User: How can a nanobody grip a mostly helical surface where exposed hydrophobic side chains lie among charged ones? The target is a bacterial J domain-containing protein.

Target sequence: MNHINRCYEILGLQPGVTLEQVKQAYRDLTMVWHPDRFSHNPRLQEKAQEELKKINEAYEVLKSSTFSASANTHSSSSASSTDERSDSQKTRQSNSY

Starting nanobody: DVQLVESGGGVVQPGGSLRLSCVASGYTYRILEMGWYRQAPGKEREKVAHIIVLGLIDYADSAKGRFTISRDESKNTVYLQMNSLRPEDTAAYYCRAFVGGSGQYYWGQGTLVTVSS

Predicted complex (target, then binder):
């Protein structure tokens, strides 16, 4: 819950927006922070790379969560009570082995 | 209907100062970038300065030390303080913004700055 909300915050979104809005926010932010825009200033380029890493990670979390929720419309509520970590948590329904 | 309206241009003597303003309206998504570009007659439009989300500021070399960009988020306004103006700063100055959700840049119609004696 808190981790998912943080991923929305990184993309500048409210929780519960559509996957298309998540994808658009991701594209917007990768355009704005593209490292090539800052090749003239290594310090800014490093910051851009750090922001892009956070943006990419948040996007992957939200993309997986939104896809899983869409796929599990009927049964997902019984859930994943033990979902404590991002990737390990996803394994509680899929496979962490 | 995103609209950007610039103001503050005019005629000034060399060494003088002007402050440009750009007010954004009509957007429903977060503005991820606002900034200033200029185009002198017969030349390509070039970056002057911009502010990116999280407050990161980037200046063109020609603007460093003389121009200061700032933003008042409560008024959705970006400013360009131009000091020590030179004849080569004569140009149309355009505001540009990147509006999230739209995936697009938007331009104002420009304000003219003329530096001459």
């Amino acid at each position: 819950m808190n981790h998912i909300n943080r991923c929305y915050e990184i993309l500048g979104l409210q929780p519960g927006v559509t996957l298309e809005q998540v994808k658009q926010a991701y594209r917007d932010l990768t355009m704005v922070w593209h490292p090539d825009r800052f090749s003239h200033n290594p310090r800014l380029q490093e910051k851009a790379q750090e922001e892009l890493k956070k943006i990419n990670e948040a996007y992957e979390v939200l993309k997986s969560s939104t896809f899983s929720a869409s796929a599990n419309t009927h049964s997902s509520s019984s859930a994943s009570s033990t979902d404590e970590r991002s990737d390990s948590q996803k394994t509680r329904q899929s496979n962490s082995y | 209907d995103v609209q950007l309206v610039e103001s503050g241009g005019g005629v000034v003597q060399p060494g003088g100062s002007l402050r440009l303003s750009c007010v954004a309206s009509g957007y429903t998504y977060r503005i991820l970038e606002m900034g200033w570009y200029r185009q002198a007659p017969g030349k390509e439009r070039e970056k002057v300065a911009h502010i990116i989300v999280l407050g990161l500021i980037d200046y063109a070399d020609s603007a460093k030390g003389r121009f200061t960009i700032s933003r008042d988020e409560s008024k959705n306004t970006v400013y360009l303080q131009m000091n020590s103006l030179r004849p080569e700063d004569t140009a149309a100055y355009y505001c540009r913004a990147f509006v999230g959700g739209s995936g697009q840049y938007y331009w104002g119609q420009g304000t003219l700055v003329t530096v001459s004696s």

Expert: It has to cover the greasy groups while leaving nearby charges with partners or water. At the start, the binder's CDR2 lies against the target's Trp33 and Phe38, its Phe98 rests on the target's Asp28, Met31 and Val32, and its Glu33 forms a salt bridge with the target's Arg37. All structures and binding effects here, however plausible, are computed rather than measured. Numbering runs sequentially along each chain, without an antibody scheme.

User: Taking the starting nanobody as the baseline, what does Leu56Gly do in CDR2?

Expert: It is computed to be favorable. Leucine lies against the target's Trp33, Phe38, Leu44 and Lys47, whereas glycine hardly reaches the surface. Binder Leu54 loses its packing on Trp33 but gains a backbone hydrogen bond to Lys47, and binder Asp58 gains a hydrogen bond to the target's Asn41. Removing bulk probably lets the loop settle. This mutant becomes the baseline.

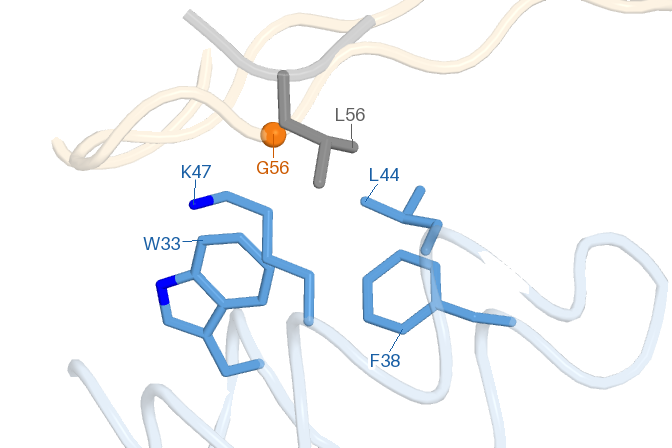
Leu56Gly beside the target's Trp33, Phe38, Leu44 and Lys47, with the old side chain gray, the new residue orange and target residues blue. Each close-up shows one of several predicted models, with close polar atoms joined by dashes; the text counts only contacts that most of the models share.

User: And His50Tyr/Gly101Phe?

Expert: The pair is computed to be favorable, and both carry forward. In CDR2, Tyr50 packs against the target's Arg37 and Phe38, which histidine only grazes in the baseline. In CDR3, Phe101 keeps the backbone hydrogen bond to the target's Asp28 and covers Gln21, Gln24 and Ala25. Either ring could help by burying surface.

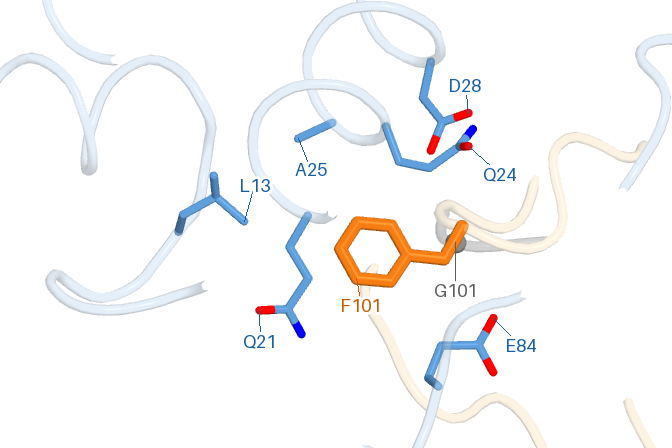
Gly101Phe near the target's Gln21, Gln24, Ala25 and Asp28, with the old binder laid onto the new pose.

User: What about Leu54Trp/Ile57Tyr, both in CDR2?

Expert: This mutant is computed to be unfavorable, so the baseline stays. Trp54 adds the target's Leu29 and Ile55 to leucine's contacts with Trp33 and Glu51, while position 57 remains peripheral. Binder Val53 loses a backbone hydrogen bond to Trp33. The larger rings may strain the loop, but neither can be blamed separately.

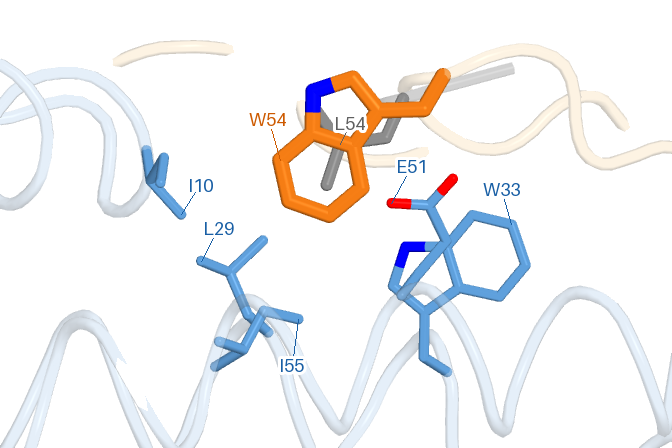
Leu54Trp among the target's Leu29, Trp33, Glu51 and Ile55.

User: Ile57Val on its own?

Expert: It is computed to be neutral, and Ile57 stays. Both side chains merely brush the target's Asn41 and Leu44, so one carbon fewer probably matters little.

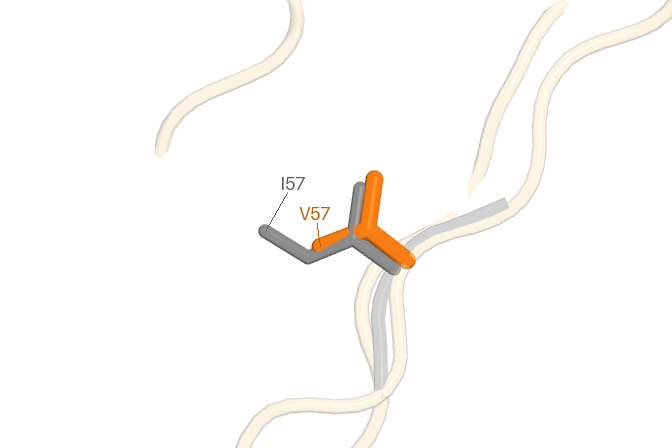
Ile57Val, with no target residue close enough to be drawn.

User: How does Leu32Val fare in CDR1?

Expert: The computed effect is favorable, making this the baseline. Leucine touches the target's Asp28, Leu29 and Val32, and valine keeps only the last. However, binder Tyr29 and Arg30 both gain hydrogen bonds to the backbone of the target's Leu11. The shorter side chain seems to let CDR1 approach that backbone.

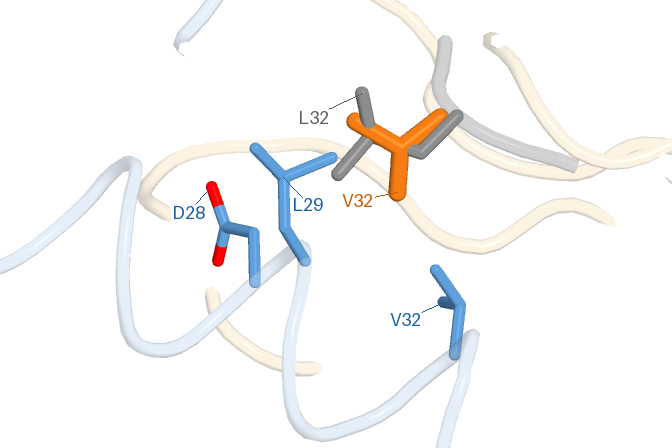
Leu32Val beside the target's Asp28, Leu29 and Val32.

User: What happens with Asp58Ser?

Expert: That is computed to be unfavorable and is dropped. Aspartate hydrogen-bonds to the target's His40 and Asn41 and leans on Leu44. Serine retains only a faint touch on Leu44, probably being too short to reach the polar partners.

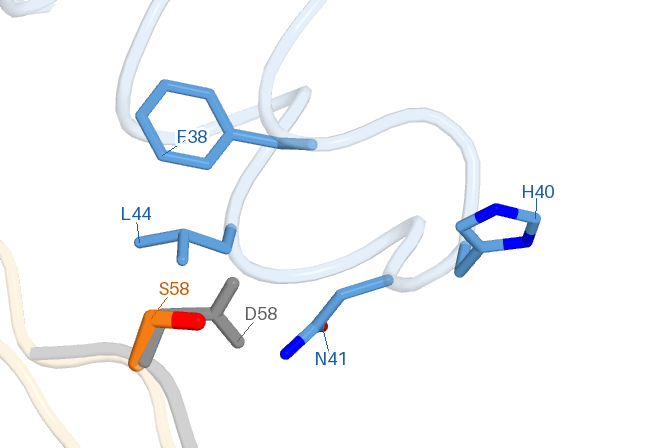
Asp58Ser near the target's His40, Asn41 and Leu44.

User: And Tyr29His, in CDR1?

Expert: It too is computed to be unfavorable, so Tyr29 stays. Tyrosine hydrogen-bonds to the backbone of the target's Leu11 and Gly12 and packs against Gly12 and Leu13, while histidine finds no lasting contact. Binder Arg30 also loses its bond to Leu11, and binder Phe101 leaves the target's Gln21 and Ala25. Tyrosine's reach apparently steadies this whole edge.

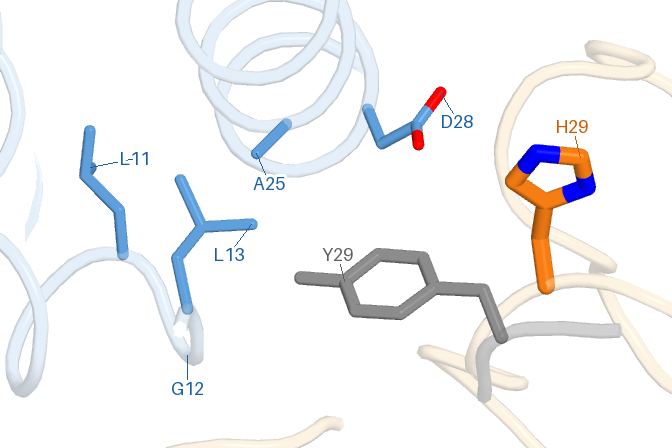
Tyr29His by the target's Leu11, Gly12 and Leu13.

User: What of Gly56Leu/Phe98Leu?

Expert: Together they are computed to be strongly unfavorable, and neither is kept. Leu56 again meets the target's Trp33, Phe38 and Leu44. In CDR3, Leu98 holds only Met31, where phenylalanine also covers Asp28 and Val32. The binder shifts, and its Tyr29 loses both hydrogen bonds. Crowding at 56 and a gap at 98 could each contribute.

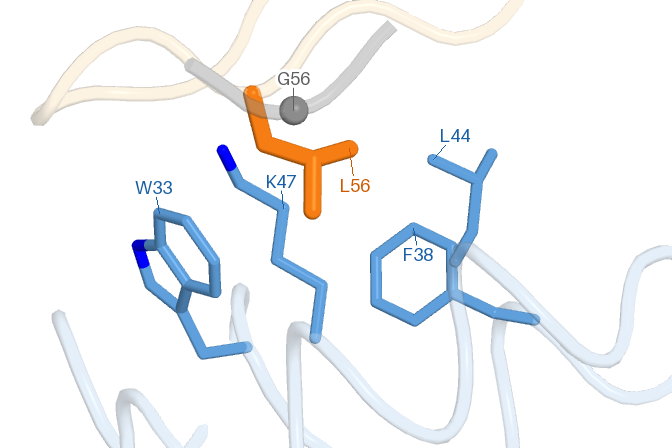
Gly56Leu beside the target's Trp33, Phe38, Leu44 and Lys47.

User: Phe101Tyr adds just a hydroxyl. What follows?

Expert: The addition is computed to be unfavorable, so Phe101 remains. Phenylalanine now spans the target's Leu13, Gln21, Gln24 and Ala25, whereas tyrosine keeps only Gln24 and the backbone bond to Asp28. Binder Tyr29 also loses its hydrogen bonds. There may be no room for a polar tip where the ring meets Leu13.

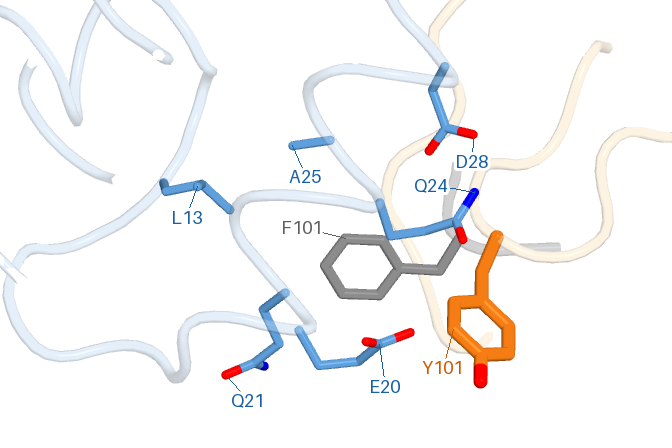
Phe101Tyr near the target's Leu13, Gln21, Gln24, Ala25 and Asp28.

User: How about Glu33Tyr in CDR1?

Expert: It is computed to be strongly unfavorable and is set aside. No reliable binding mode emerges, so tyrosine's contacts are unknown. Glutamate's salt bridge to the target's Arg37 is probably an anchor, especially with the binder's own positive Arg96 nearby.

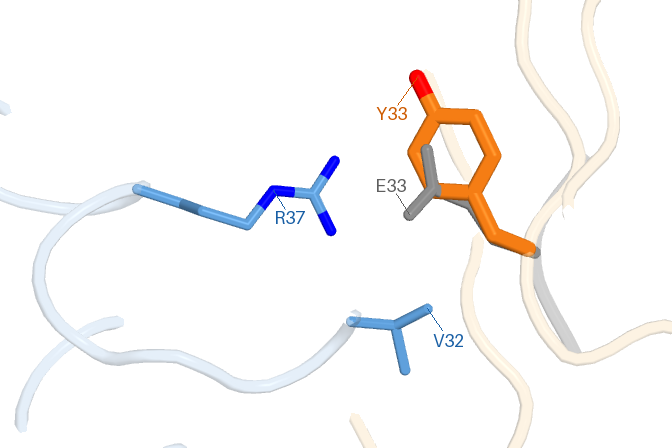
Glu33Tyr by the target's Val32 and Arg37, with the mutant laid onto the earlier design's pose.

User: And Tyr50Phe?

Expert: The computed result is essentially unchanged, and Tyr50 stays. Either ring lies against the target's Arg37 and Phe38, so the hydroxyl appears dispensable.

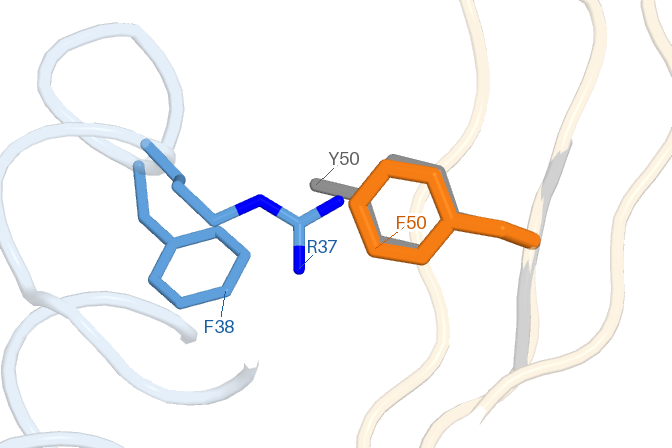
Tyr50Phe beside the target's Arg37 and Phe38.

User: What does Arg30Gly/Asp58Ser do?

Expert: This combination is computed to be strongly unfavorable, with no dependable placement on the target, and is discarded. It removes the side chains of two residues that bond to the target, Arg30 at Leu11 and Asp58 at His40 and Asn41. Asp58Ser alone is milder, which suggests that losing Arg30 adds to the cost.

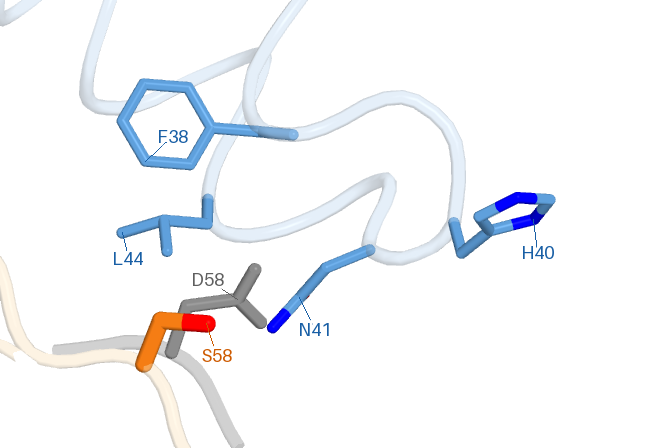
Asp58Ser near the target's Phe38, His40, Asn41 and Leu44.

User: What about Gly56Arg?

Expert: Arginine is computed to be strongly unfavorable, so glycine stays. The model cannot place this mutant with confidence. Glycine sits just off the target's Trp33, Leu44 and Lys47, and a long side chain would plausibly crowd them, as leucine seems to, while bringing positive charge near the lysine.

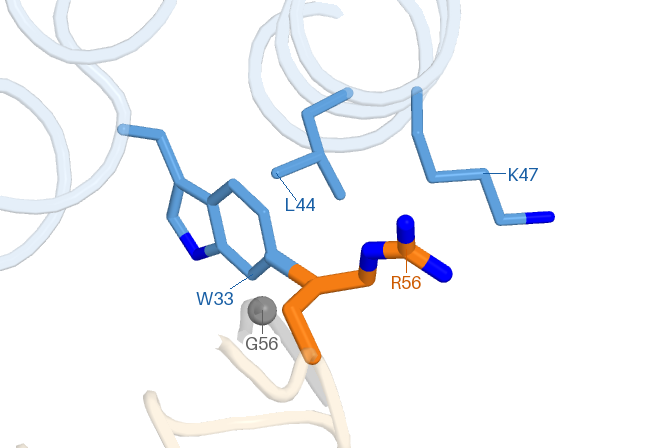
Gly56Arg near the target's Trp33, Leu44 and Lys47.

User: And Tyr50Ile/Ile52Val?

Expert: The pair is computed to be about neutral, leaving the baseline in place. Ile50 only skims the target's Arg37 and Phe38, and Val52 keeps the target's Val32 and Trp33 but loses Phe38. Binder Asp58 picks up Phe38, perhaps compensating. A ring at 50 therefore seems optional, hinting that Phe101 supplies the earlier joint gain.

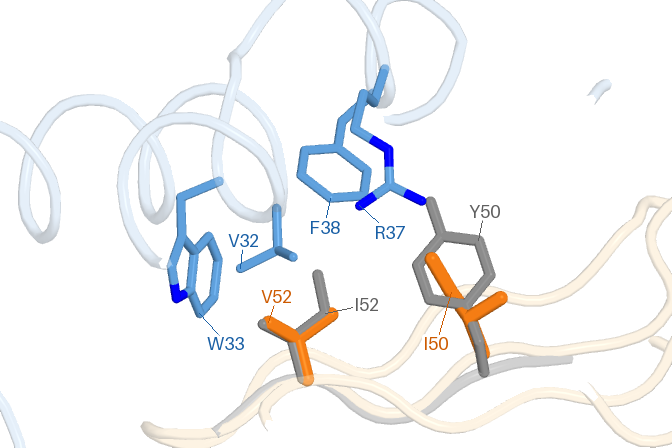
Tyr50Ile/Ile52Val beside the target's Val32, Trp33, Arg37 and Phe38.

User: What happens with Leu54Glu?

Expert: Little change is computed, and Leu54 is retained. Glutamate keeps the backbone bond to the target's Lys47 but gives up packing on Trp33 and Ile55 and sits against the like-charged Glu51. The contacts do not explain this tolerance. Binder Val53 loses its bond to Trp33 here too, so that loss alone is unlikely to explain the Leu54Trp/Ile57Tyr result.

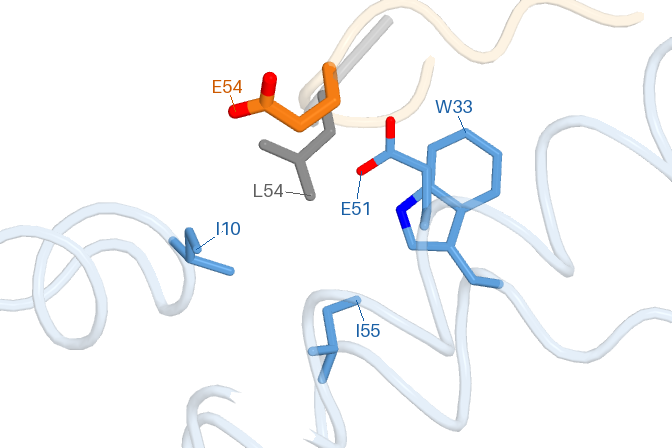
Leu54Glu near the target's Trp33, Glu51 and Ile55.

User: How does Asp58Leu compare?

Expert: It is computed to be strongly unfavorable and is not kept. Leucine packs against the target's Phe38 and Leu44 but cannot hydrogen-bond to His40 and Asn41. Across the interface, binder Tyr29 loses its bonds as well. As with serine, the missing polar link is the likely cost, and hydrophobic contact does not repay it.

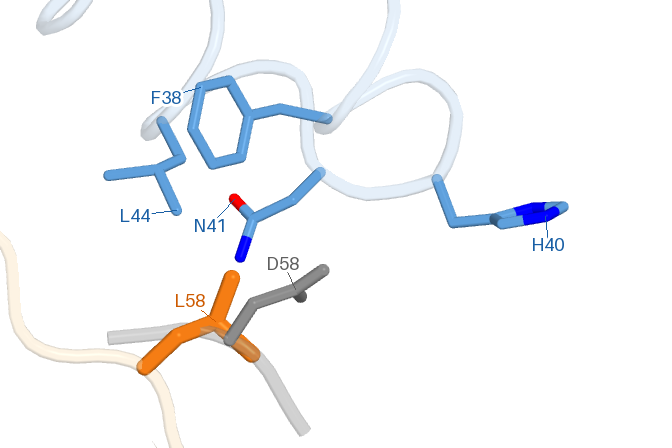
Asp58Leu among the target's Phe38, His40, Asn41 and Leu44.

User: And Val53Phe/Asp58Ile?

Expert: Computed to be strongly unfavorable, this pair is also dropped. Phe53 has no persistent contact, forfeiting the backbone bond to the target's Trp33, and Ile58 trades aspartate's hydrogen bonds for packing on Phe38 and Leu44. Binder Arg30 gains a bond to the target's Gly12, but binder Tyr29 loses both of its own. Given the Asp58Leu result, Ile58 could explain much of this.

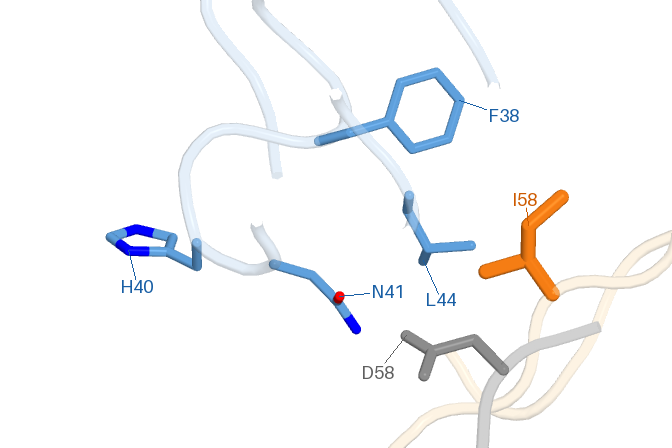
Asp58Ile among the target's Phe38, His40, Asn41 and Leu44.

User: What does Phe101Leu do?

Expert: The replacement is computed to be unfavorable, so Phe101 stays. Leucine keeps the target's Gln21, Gln24 and Ala25 and the backbone bond to Asp28, but misses Leu13, and binder Tyr29 loses its bond to the target's Gly12. Like tyrosine, it seems unable to fill the spot beside Leu13 as phenylalanine does.

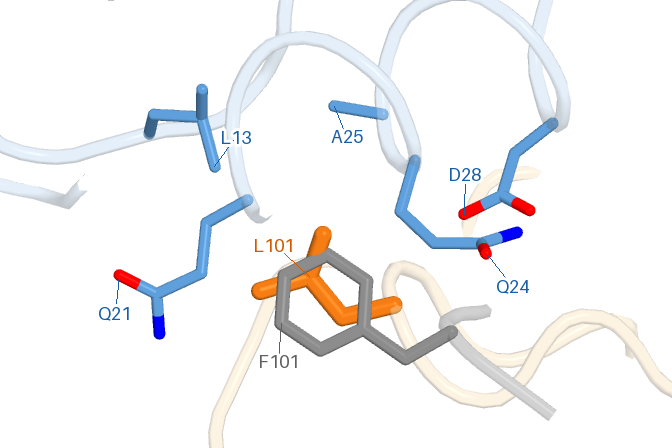
Phe101Leu near the target's Leu13, Gln21, Gln24, Ala25 and Asp28.

User: Which design is best overall?

Expert: The one carrying Leu32Val/His50Tyr/Leu56Gly/Gly101Phe, which is computed to be far more favorable than the start and has a confidently predicted interface.

Final nanobody: DVQLVESGGGVVQPGGSLRLSCVASGYTYRIVEMGWYRQAPGKEREKVAYIIVLGGIDYADSAKGRFTISRDESKNTVYLQMNSLRPEDTAAYYCRAFVGFSGQYYWGQGTLVTVSS

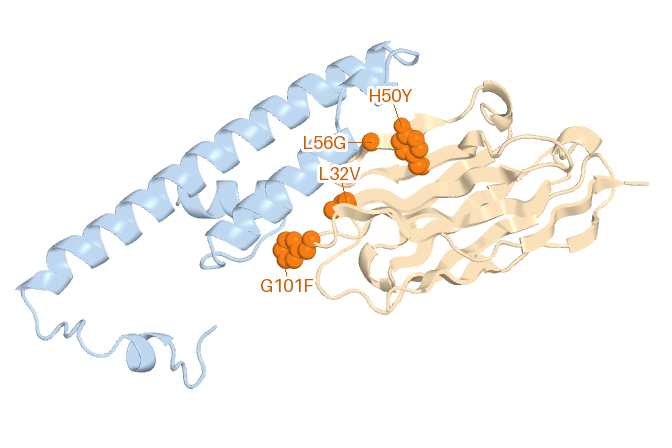
The whole final complex, with the target pale blue, the binder pale orange and side chains that differ from the start as orange spheres.

User: So what does this target want from a binder?

Expert: The predictions favor three polar anchors: binder Tyr29, supported by Arg30, on the target backbone around Leu11; binder Glu33 against the target's Arg37; and binder Asp58 at the target's His40 and Asn41. They also favor phenylalanine at 101, reaching the target's Leu13, and support keeping binder Phe98 over the target's Met31 and Val32, though it is never replaced alone. Less bulk is preferred at binder positions 32 and 56, valine and glycine respectively, apparently so that neighboring hydrogen bonds can form. Positions 50, 52, 54 and 57 tolerate some variation. The predictions argue against large side chains at 56, a short or greasy residue at 58, a hydroxyl on the ring at 101, histidine at 29 and giving up the acid at 33.